Nanobody design against a ParB/Sulfiredoxin domain-containing protein

The target is a ParB/Sulfiredoxin domain-containing protein from an Anaerolineaceae bacterium.

Target sequence: MQPQLVLTIMDNFATEAFNQAVRKGTWRAIVSWFTRQCNCLLPLDRDKLRRIMRGQRYLGLQTVPLDQIVGSEGRHQEFDRAFFPRQTHTMERWLSLAKAHYQSVTLPPINLIKVDNNYFVTDGNHRISVARALEQQFIEAEVVEVLTAVPFPSPC

Starting nanobody, numbered sequentially along the chain: QVQLVETGGGLVQPGGSLRLSCAASGFTFSDAEMGWARQVPGKGLEWVSYIYSDGETNYQDSVKGRFTISRDNAKSTVYLQMNSLKPEDTAVYYCATPKPGSIVFFFGSSWGQGTQVTVSS

The predicted pose of the binder on its target:
């Protein structure tokens, strides 16, 4: 297969995956509006967490179920609860990661903070979004467990 | 280049005290947050204490009331005063400075070489 044709085919697959993720996100927004269900990622308030924490443990590399990642530090408004994109301005980064998948490039692990039974991403939001769009069930992550003095609130 | 050098480790009896020092260079120390973590045999790496650039502190529950973190900006040095030491405090203690804006100590931090603390009869 010609190298230029292979690149064009991968571009088409990545673009279609992104468009499908946006369509899934649009459908989720419509359904959540009518059912009054939360469709938001939980924010991780950095200053509050650091002041109530009573311990941190480095758990190392873990295989984490994608559906247990409930929030994000700093990007909770760019994606919906299923990590489908809400905005098109992140398309280039999203496409780059999707192309890496189709080229069988091993992506580095993402960074997650575990608080109680919930995971929050600090690095790797687009990698999660692509993985969810490709219907993967698990993702490789470096995980730090944070113990808190009080239960961490989950506003939505 | 960031450099962190820990000193002050050693062997101490239960109930004893040690003071760890961490000399820092290669960054603006007065703006930095600093902390201590420890590698406990069989338990892995855990955070011990944190000191913010404004001097506010936080501690892991198991050391609260026994350990005190402090900083001397003029000497670019952070300290950990460890009192009422227990055998479970035996670990390699690391000084670190987290990446600016980081929520947790372990992602993107610069680390020292570590100093061994052994609490044994």
């Amino acid at each position: 297969m010609q190298p230029q044709l292979v690149l064009t085919i991968m571009d088409n697959f990545a673009t279609e995956a992104f468009n499908q993720a946006v369509r899934k996100g649009t459908w989720r927004a419509i359904v959540s509006w009518f059912t009054r269900q939360c469709n938001c990622l939980l924010p991780l308030d950095r200053d509050k967490l650091r002041r109530i924490m009573r311990g941190q443990r480095y758990l190392g590399l873990q295989t984490v179920p994608l559906d247990q990642i409930v929030g994000s530090e700093g990007r909770h408004q760019e994606f919906d609860r299923a990590f489908f994109p809400r905005q098109t301005h992140t398309m280039e980064r999203w496409l780059s990661l999707a192309k890496a998948h189709y080229q069988s490039v091993t992506l580095p692990p993402i960074n997650l903070i575990k608080v109680d039974n919930n995971y929050f991403v600090t690095d790797g939001n687009h990698r999660i979004s692509v993985a969810r769009a490709l219907e993967q069930q698990f993702i490789e992550a470096e995980v730090v467990e944070v113990l808190t003095a009080v239960p961490f609130p989950s506003p939505c | 280049q960031v450099q962190l050098v820990e000193t002050g480790g050693g062997l101490v009896q239960p109930g004893g005290s040690l003071r760890l020092s961490c000399a820092a260079s290669g960054f603006t120390f007065s703006d930095a947050e600093m902390g201590w973590a420890r590698q406990v045999p069989g338990k892995g790496l855990e955070w011990v204490s944190y000191i913010y650039s404004d001097g506010e502190t936080n501690y892991q529950d198991s050391v609260k009331g026994r350990f005190t973190i402090s900083r001397d900006n003029a000497k670019s040095t952070v300290y950990l005063q460890m009192n009422s030491l227990k055998p479970e405090d035996t670990a390699v203690y690391y000084c670190a400075t987290p990446k600016p804006g980081s929520i947790v100590f372990f992602f993107g931090s610069s680390w020292g070489q570590g100093t061994q603390v052994t609490v044994s009869s």

All structures and binding outcomes described here are computational predictions, and none comes from an assay.

The first design makes the edit G101W in the nanobody's CDR3, and scoring suggests poorer binding to the target. In the starting sequence, Gly101 forms a hydrogen bond through its backbone to target Arg46, which lies in a helix. With tryptophan there, the complex cannot be modelled reliably, so the fate of that bond is unknown. A broad, rigid ring may be hard to accommodate at this point in the loop. The starting nanobody remains the parent sequence, on which the next edit is made.

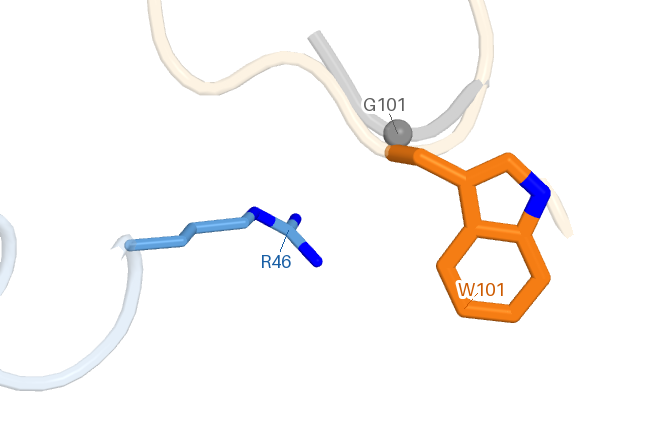
G101W beside target Arg46, with the old side chain in gray, the new one in orange and the target's residues in blue. Here and below, any dashes link polar atoms that lie close in one sampled model; the text counts only contacts that most of the models share.

Against the target, F107L is predicted to make for a worse binder. Phe107, also in CDR3, rests against the target's strand residues Asn111, Leu112, Glu142 and Val144. The leucine variant yields no trustworthy bound structure. Leucine is still hydrophobic, but it is smaller and branched, and it probably cannot cover this patch as a flat ring does. The edit is dropped.

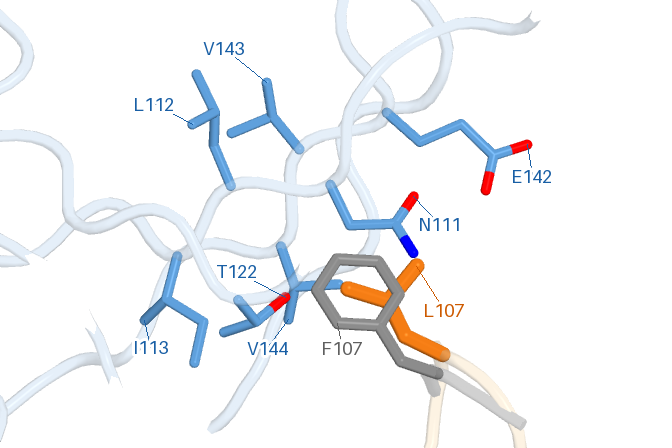
F107L with target Asn111, Leu112, Glu142, Val144 and their neighbours.

Under I103Y, the interface is expected to become weaker. The binder's Ile103, in CDR3, nestles among target Leu44, Arg46, Leu49 and Ile113, a largely aliphatic site that suits a compact, nonpolar side chain. No dependable placement emerges for the tyrosine variant. Its longer, rigid side chain and polar hydroxyl may fit such a site poorly, and isoleucine stays.

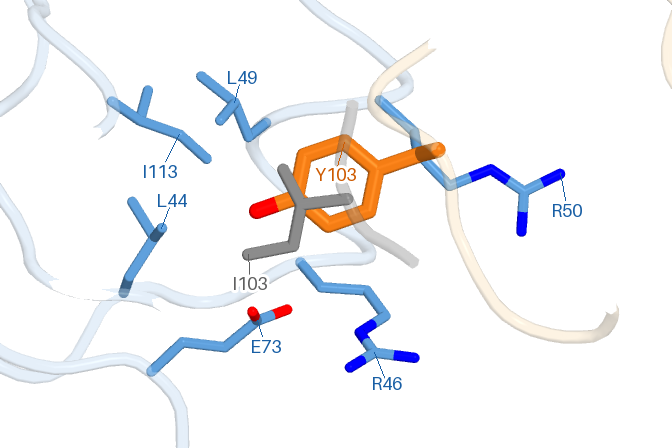
I103Y among target Leu44, Arg46, Leu49, Ile113 and nearby residues.

The computed consequence of F107W is weakened binding. Tryptophan preserves the aromatic character that Phe107 presents to target Asn111, Leu112, Glu142 and Val144, yet the way this variant sits on the target is uncertain. Together with the leucine result, this suggests that the patch is selective for size and shape, and that a larger ring is no substitute. The parent sequence is unchanged.

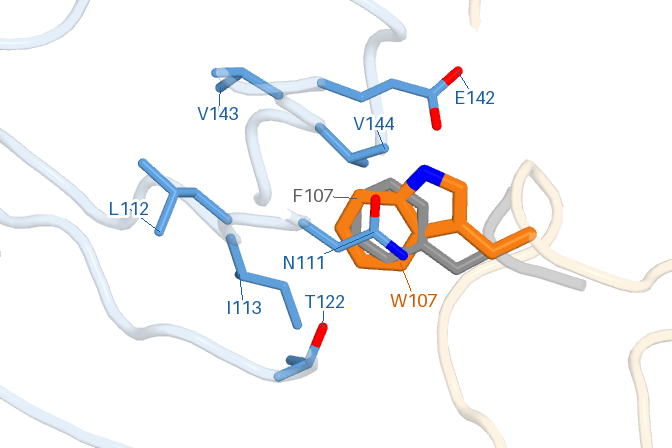
F107W next to the target patch that includes Asn111, Leu112, Glu142 and Val144.

All told, the G101R variant is predicted to bind the target more strongly. Arg101 makes the same backbone hydrogen bond to target Arg46 that glycine did. That unchanged contact does not explain the gain, and placing one positive side chain near another would ordinarily seem unhelpful. The position evidently has room for a side chain, perhaps because flexible arginine can bend where tryptophan cannot. G101R is carried forward into the parent sequence.

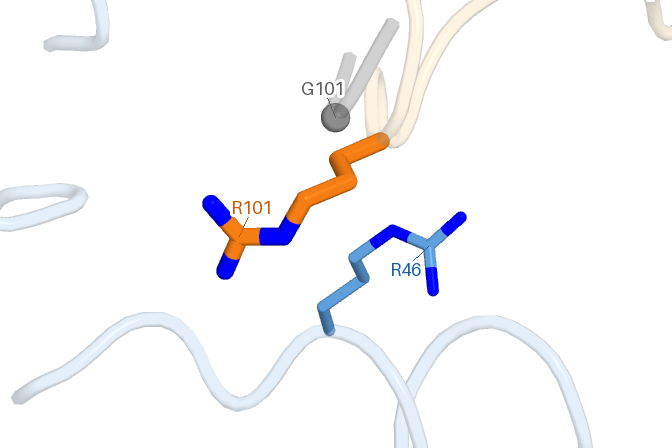
G101R alongside target Arg46.

Judged against this new parent sequence, S102N confers greatly diminished binding in the prediction. Ser102 of CDR3 has a backbone hydrogen bond to target Arg50, in the same helical region as Arg46. Asparagine could in principle make that bond too, but the variant gives no reliable complex to inspect. One possibility is that the loop needs a small residue here to hold its shape. Serine is retained.

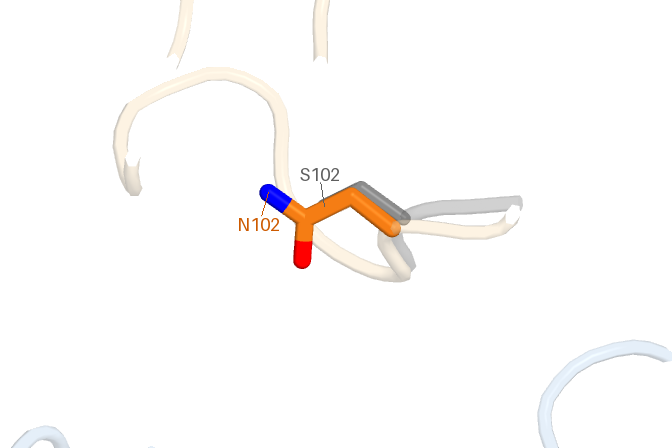
Close-up of S102N in the binder's CDR3.

Scoring E33S suggests poorer binding to the target. In the parent sequence, Glu33 of CDR1 forms salt bridges with target Arg46 and Arg50, whereas the short, neutral serine makes no lasting contact. The binder's Asp54 and Glu56 pick up salt bridges to Arg50, and Ile103 gains a backbone hydrogen bond to target Gln56. However, Ser102 loses its bond to Arg50, and Ile103 loses contact with target Glu73. The new interactions apparently do not replace an acid positioned to reach both arginines, so the edit is set aside.

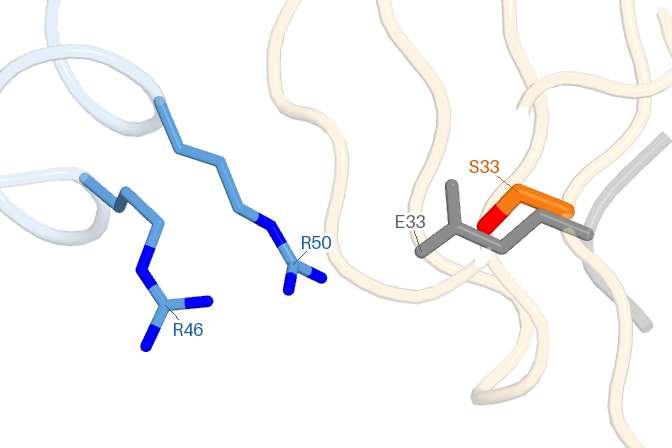
E33S with target Arg46 and Arg50.

F107N is predicted to make for a much worse binder. It replaces the ring lying on target Asn111, Leu112, Glu142 and Val144 with a small polar amide, and the resulting complex cannot be placed with confidence. Although some of those target residues are polar, the patch seems to favor broad nonpolar coverage, which asparagine cannot supply. Phe107 stays.

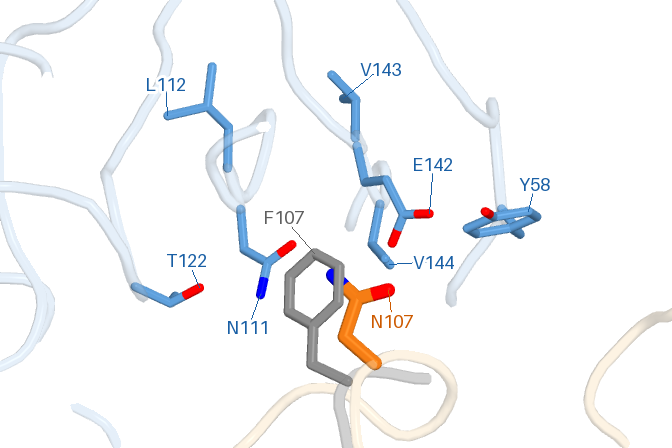
F107N facing target Asn111, Leu112, Glu142, Val144 and surrounding residues.

Under Y50T, the modelled interface becomes much stronger. The binder's Tyr50, in CDR2, leans against the target's Arg50, while threonine has no persistent contact with the target. The backbone hydrogen bond from the binder's Ser102 to Arg50 disappears as well. These losses do not account for the gain. Removing a bulky ring may relieve crowding and let the surrounding residues settle better, though that is only an inference. Y50T joins G101R in the parent sequence.

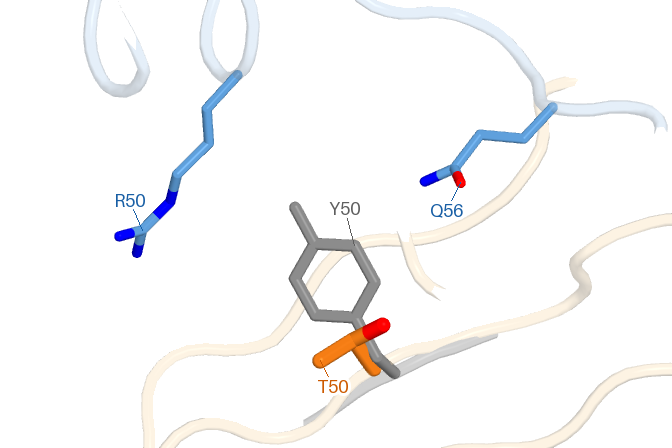
Y50T in the binder, near target Arg50 and Gln56.

The expected consequence of I103L is preserved binding. Leucine touches target Leu44, Arg46, Glu73 and Ile113, just as isoleucine does in the parent sequence, and the binder's Phe107 adds a contact with target Val143. The two side chains have the same size and similar hydrophobicity, so the site appears tolerant of where the branch falls. With no clear advantage, the edit is not adopted.

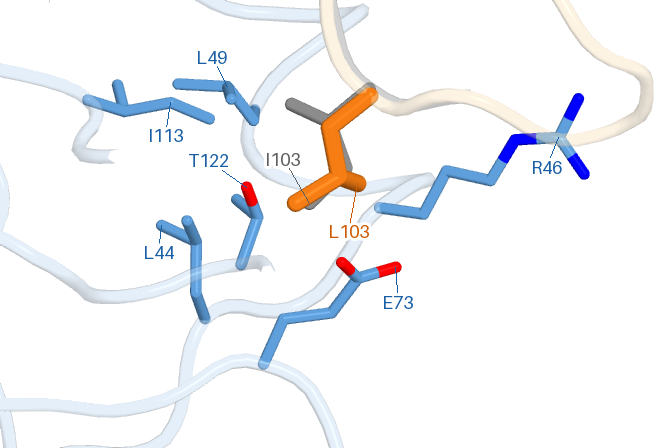
I103L among target Leu44, Arg46, Glu73, Ile113 and their neighbours.

All told, the Y59R variant is computed to bind the target about as well as the parent sequence. Tyr59, in CDR2, has no consistent target contact, and arginine only grazes target Met53 and Arg54. Nearby, the binder's Tyr52 and Asn58 gain hydrogen bonds to the backbones of target Arg50 and Met53 respectively, and its Glu56 gains a salt bridge to target Arg51. These additions bring no evident benefit. Position 59 appears peripheral, and tyrosine is kept.

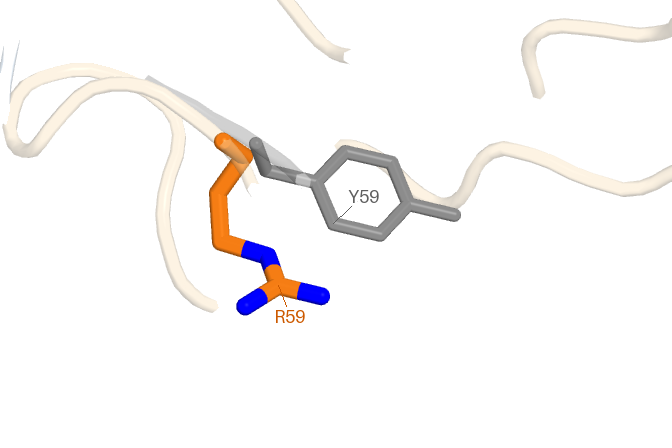
Close-up of Y59R in the binder's CDR2.

Judged against the parent sequence, F106Y confers sharply diminished predicted binding. Phe106 of CDR3 lies against the target's strand residues Gln56, Tyr58 and Val144. Tyrosine keeps the contacts with Tyr58 and Val144, and trades close packing on Gln56 for a hydrogen bond to its backbone. Meanwhile the binder's framework residue Leu45 loses both its backbone hydrogen bond and its packing with target Tyr58.

Other contacts shift too: the binder's Asp54 gains a salt bridge to target Arg50, and Ile103 gains contacts with target Leu49 and Gln56 while leaving Glu73. A plausible reading is that accommodating the hydroxyl disturbs the framework's pairing with the target strand, at a cost greater than the new bonds repay. The edit is dropped.

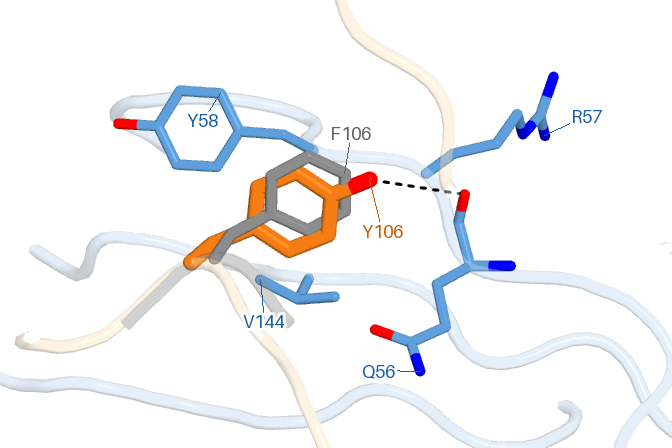
F106Y with target Gln56, Arg57, Tyr58 and Val144.

Scoring F107M suggests poorer binding to the target. Methionine keeps the contacts that Phe107 makes with target Asn111, Glu142 and Val144, but exchanges Leu112 for Val143. The binder's Ile103 also gains contact with target Leu49. A flexible nonpolar chain can therefore reach much of the same surface, but it probably fits less snugly than the flat ring. Phenylalanine remains in the parent sequence.

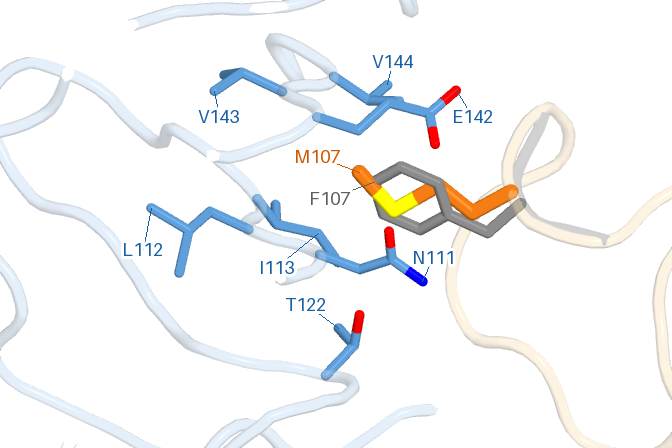
F107M beside target Asn111, Leu112, Glu142, Val143, Val144 and nearby residues.

Against the target, F106H is expected to make for a far worse binder. Histidine still touches target Tyr58 and Val144 but gives up phenylalanine's contact with Gln56. The binder's Leu45 again loses its backbone bond and packing with Tyr58, and Ile103 loses target Leu44. New contacts from the binder's Trp47, Asp54 and Asn58, to target Arg54, Arg50 and Met53 respectively, do not compensate. Both tyrosine and histidine add polarity and both unseat Leu45, which suggests that a nonpolar ring at 106 supports the neighbouring strand pairing. Phe106 is retained.

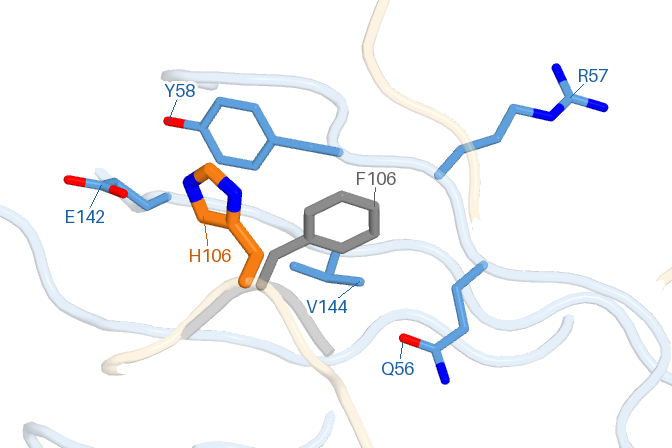
F106H with target Gln56, Tyr58, Val144 and adjacent residues.

Under F105I, the interface is predicted to become stronger. This CDR3 position forms a backbone hydrogen bond to target Gln56 with either side chain, and after the edit the binder's Ile103 also reaches target Leu49. Isoleucine branches close to the backbone and favors an extended conformation, so it may steady this stretch of the loop while remaining hydrophobic. The contacts alone do not establish that explanation. F105I is carried forward with G101R and Y50T.

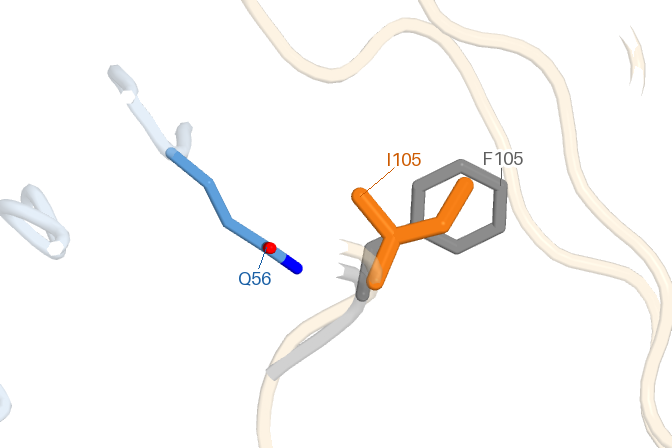
F105I next to target Gln56.

The computed consequence of I105R is severely weakened binding. Ile105 engages target Gln56 through its backbone, yet the arginine variant has no credible bound arrangement. The side chain thus seems to matter even where the direct contact belongs to the main chain. A long, charged residue may disrupt the hydrophobic run of CDR3 from 103 to 107. Isoleucine stays.

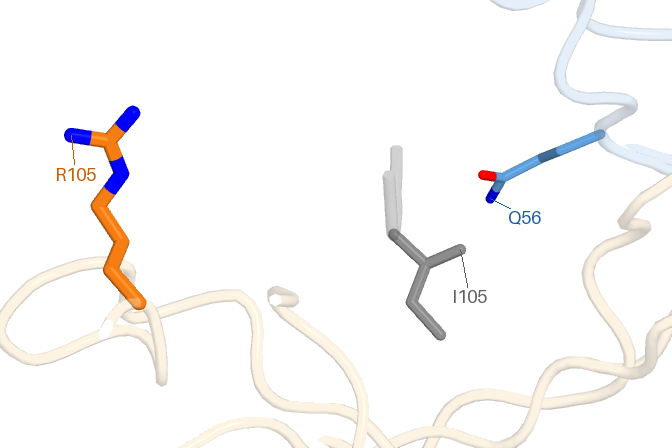
I105R, laid onto the parent sequence's pose, with target Gln56.

All told, the S102P variant is predicted to bind the target far more weakly. By this stage the binder's Ser102 only brushes target Arg46, so it has little direct contact to lose, but the proline variant cannot be positioned reliably. Proline restricts the backbone and removes its amide hydrogen. As with asparagine, an effect on loop shape seems likelier than the loss of a particular target contact. The edit is not kept.

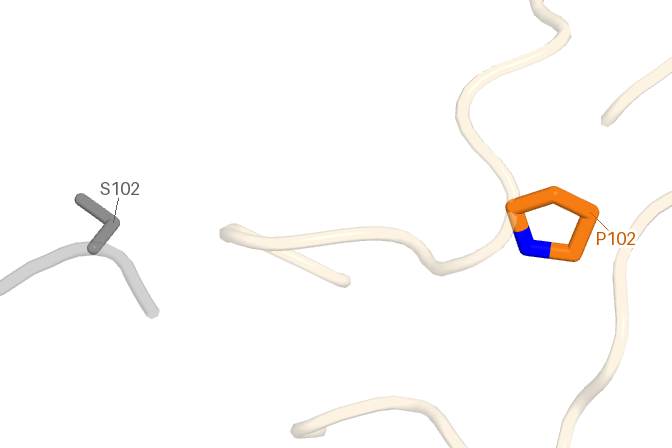
S102P, laid onto the parent sequence's pose.

Judged against the parent sequence, which now contains Ile105, I103L confers essentially no change in predicted binding. Leucine keeps isoleucine's contacts with target Leu44, Arg46, Glu73 and Ile113 but not with Leu49, and the binder's Asp54 gains a salt bridge to target Arg50. The two aliphatic residues again look interchangeable, and Ile103 is retained.

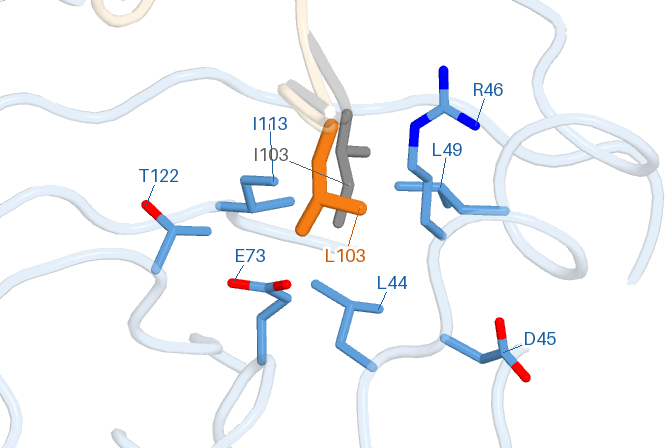
I103L among target Leu44, Arg46, Leu49, Glu73, Ile113 and neighbouring residues.

The best design overall combines Y50T, G101R and F105I. It is predicted to bind far better than the starting nanobody, and its interface is modelled with confidence.

Final sequence: QVQLVETGGGLVQPGGSLRLSCAASGFTFSDAEMGWARQVPGKGLEWVSTIYSDGETNYQDSVKGRFTISRDNAKSTVYLQMNSLKPEDTAVYYCATPKPRSIVIFFGSSWGQGTQVTVSS

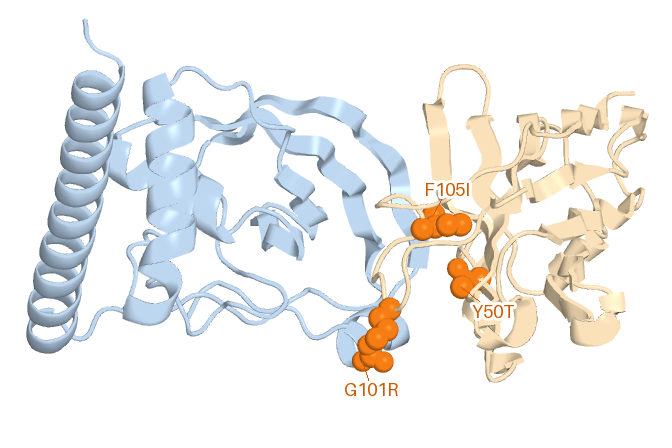
The whole final complex, with the target in pale blue, the binder in pale orange and the side chains that differ from the start as orange spheres.

For this target, the predictions favor a hydrophobic CDR3 with closely matched side chains. Binder position 103 suits isoleucine or leucine, in the site around target Leu44, Arg46, Leu49 and Ile113. Phenylalanine is preferred at 106, against target Gln56, Tyr58 and Val144, and at 107, against Asn111, Leu112, Glu142 and Val144. Isoleucine is the best residue tried at 105, where the backbone bonds to target Gln56. Val104 also contacts target Gln56, Ile113 and Val144, though no edit tests it.

The modelled interface also relies on the framework, with binder Leu45, Trp47 and Asp61 pairing backbone to backbone with target Tyr58, Gln56 and Arg54 respectively. These positions are not varied, but both designs that lose the Leu45 pairing fare much worse. Around the target's Arg46 and Arg50, the predictions favor an acid at binder position 33, threonine over tyrosine at 50, serine at 102 and, despite the like charge, arginine at 101.

The predictions argue against tryptophan at 101, asparagine or proline at 102, tyrosine at 103, arginine at 105, polar rings at 106 and every replacement tried at 107. They also caution against valuing an edit for the bonds it adds, since the largest predicted gain here comes from removing a side chain that touches the target.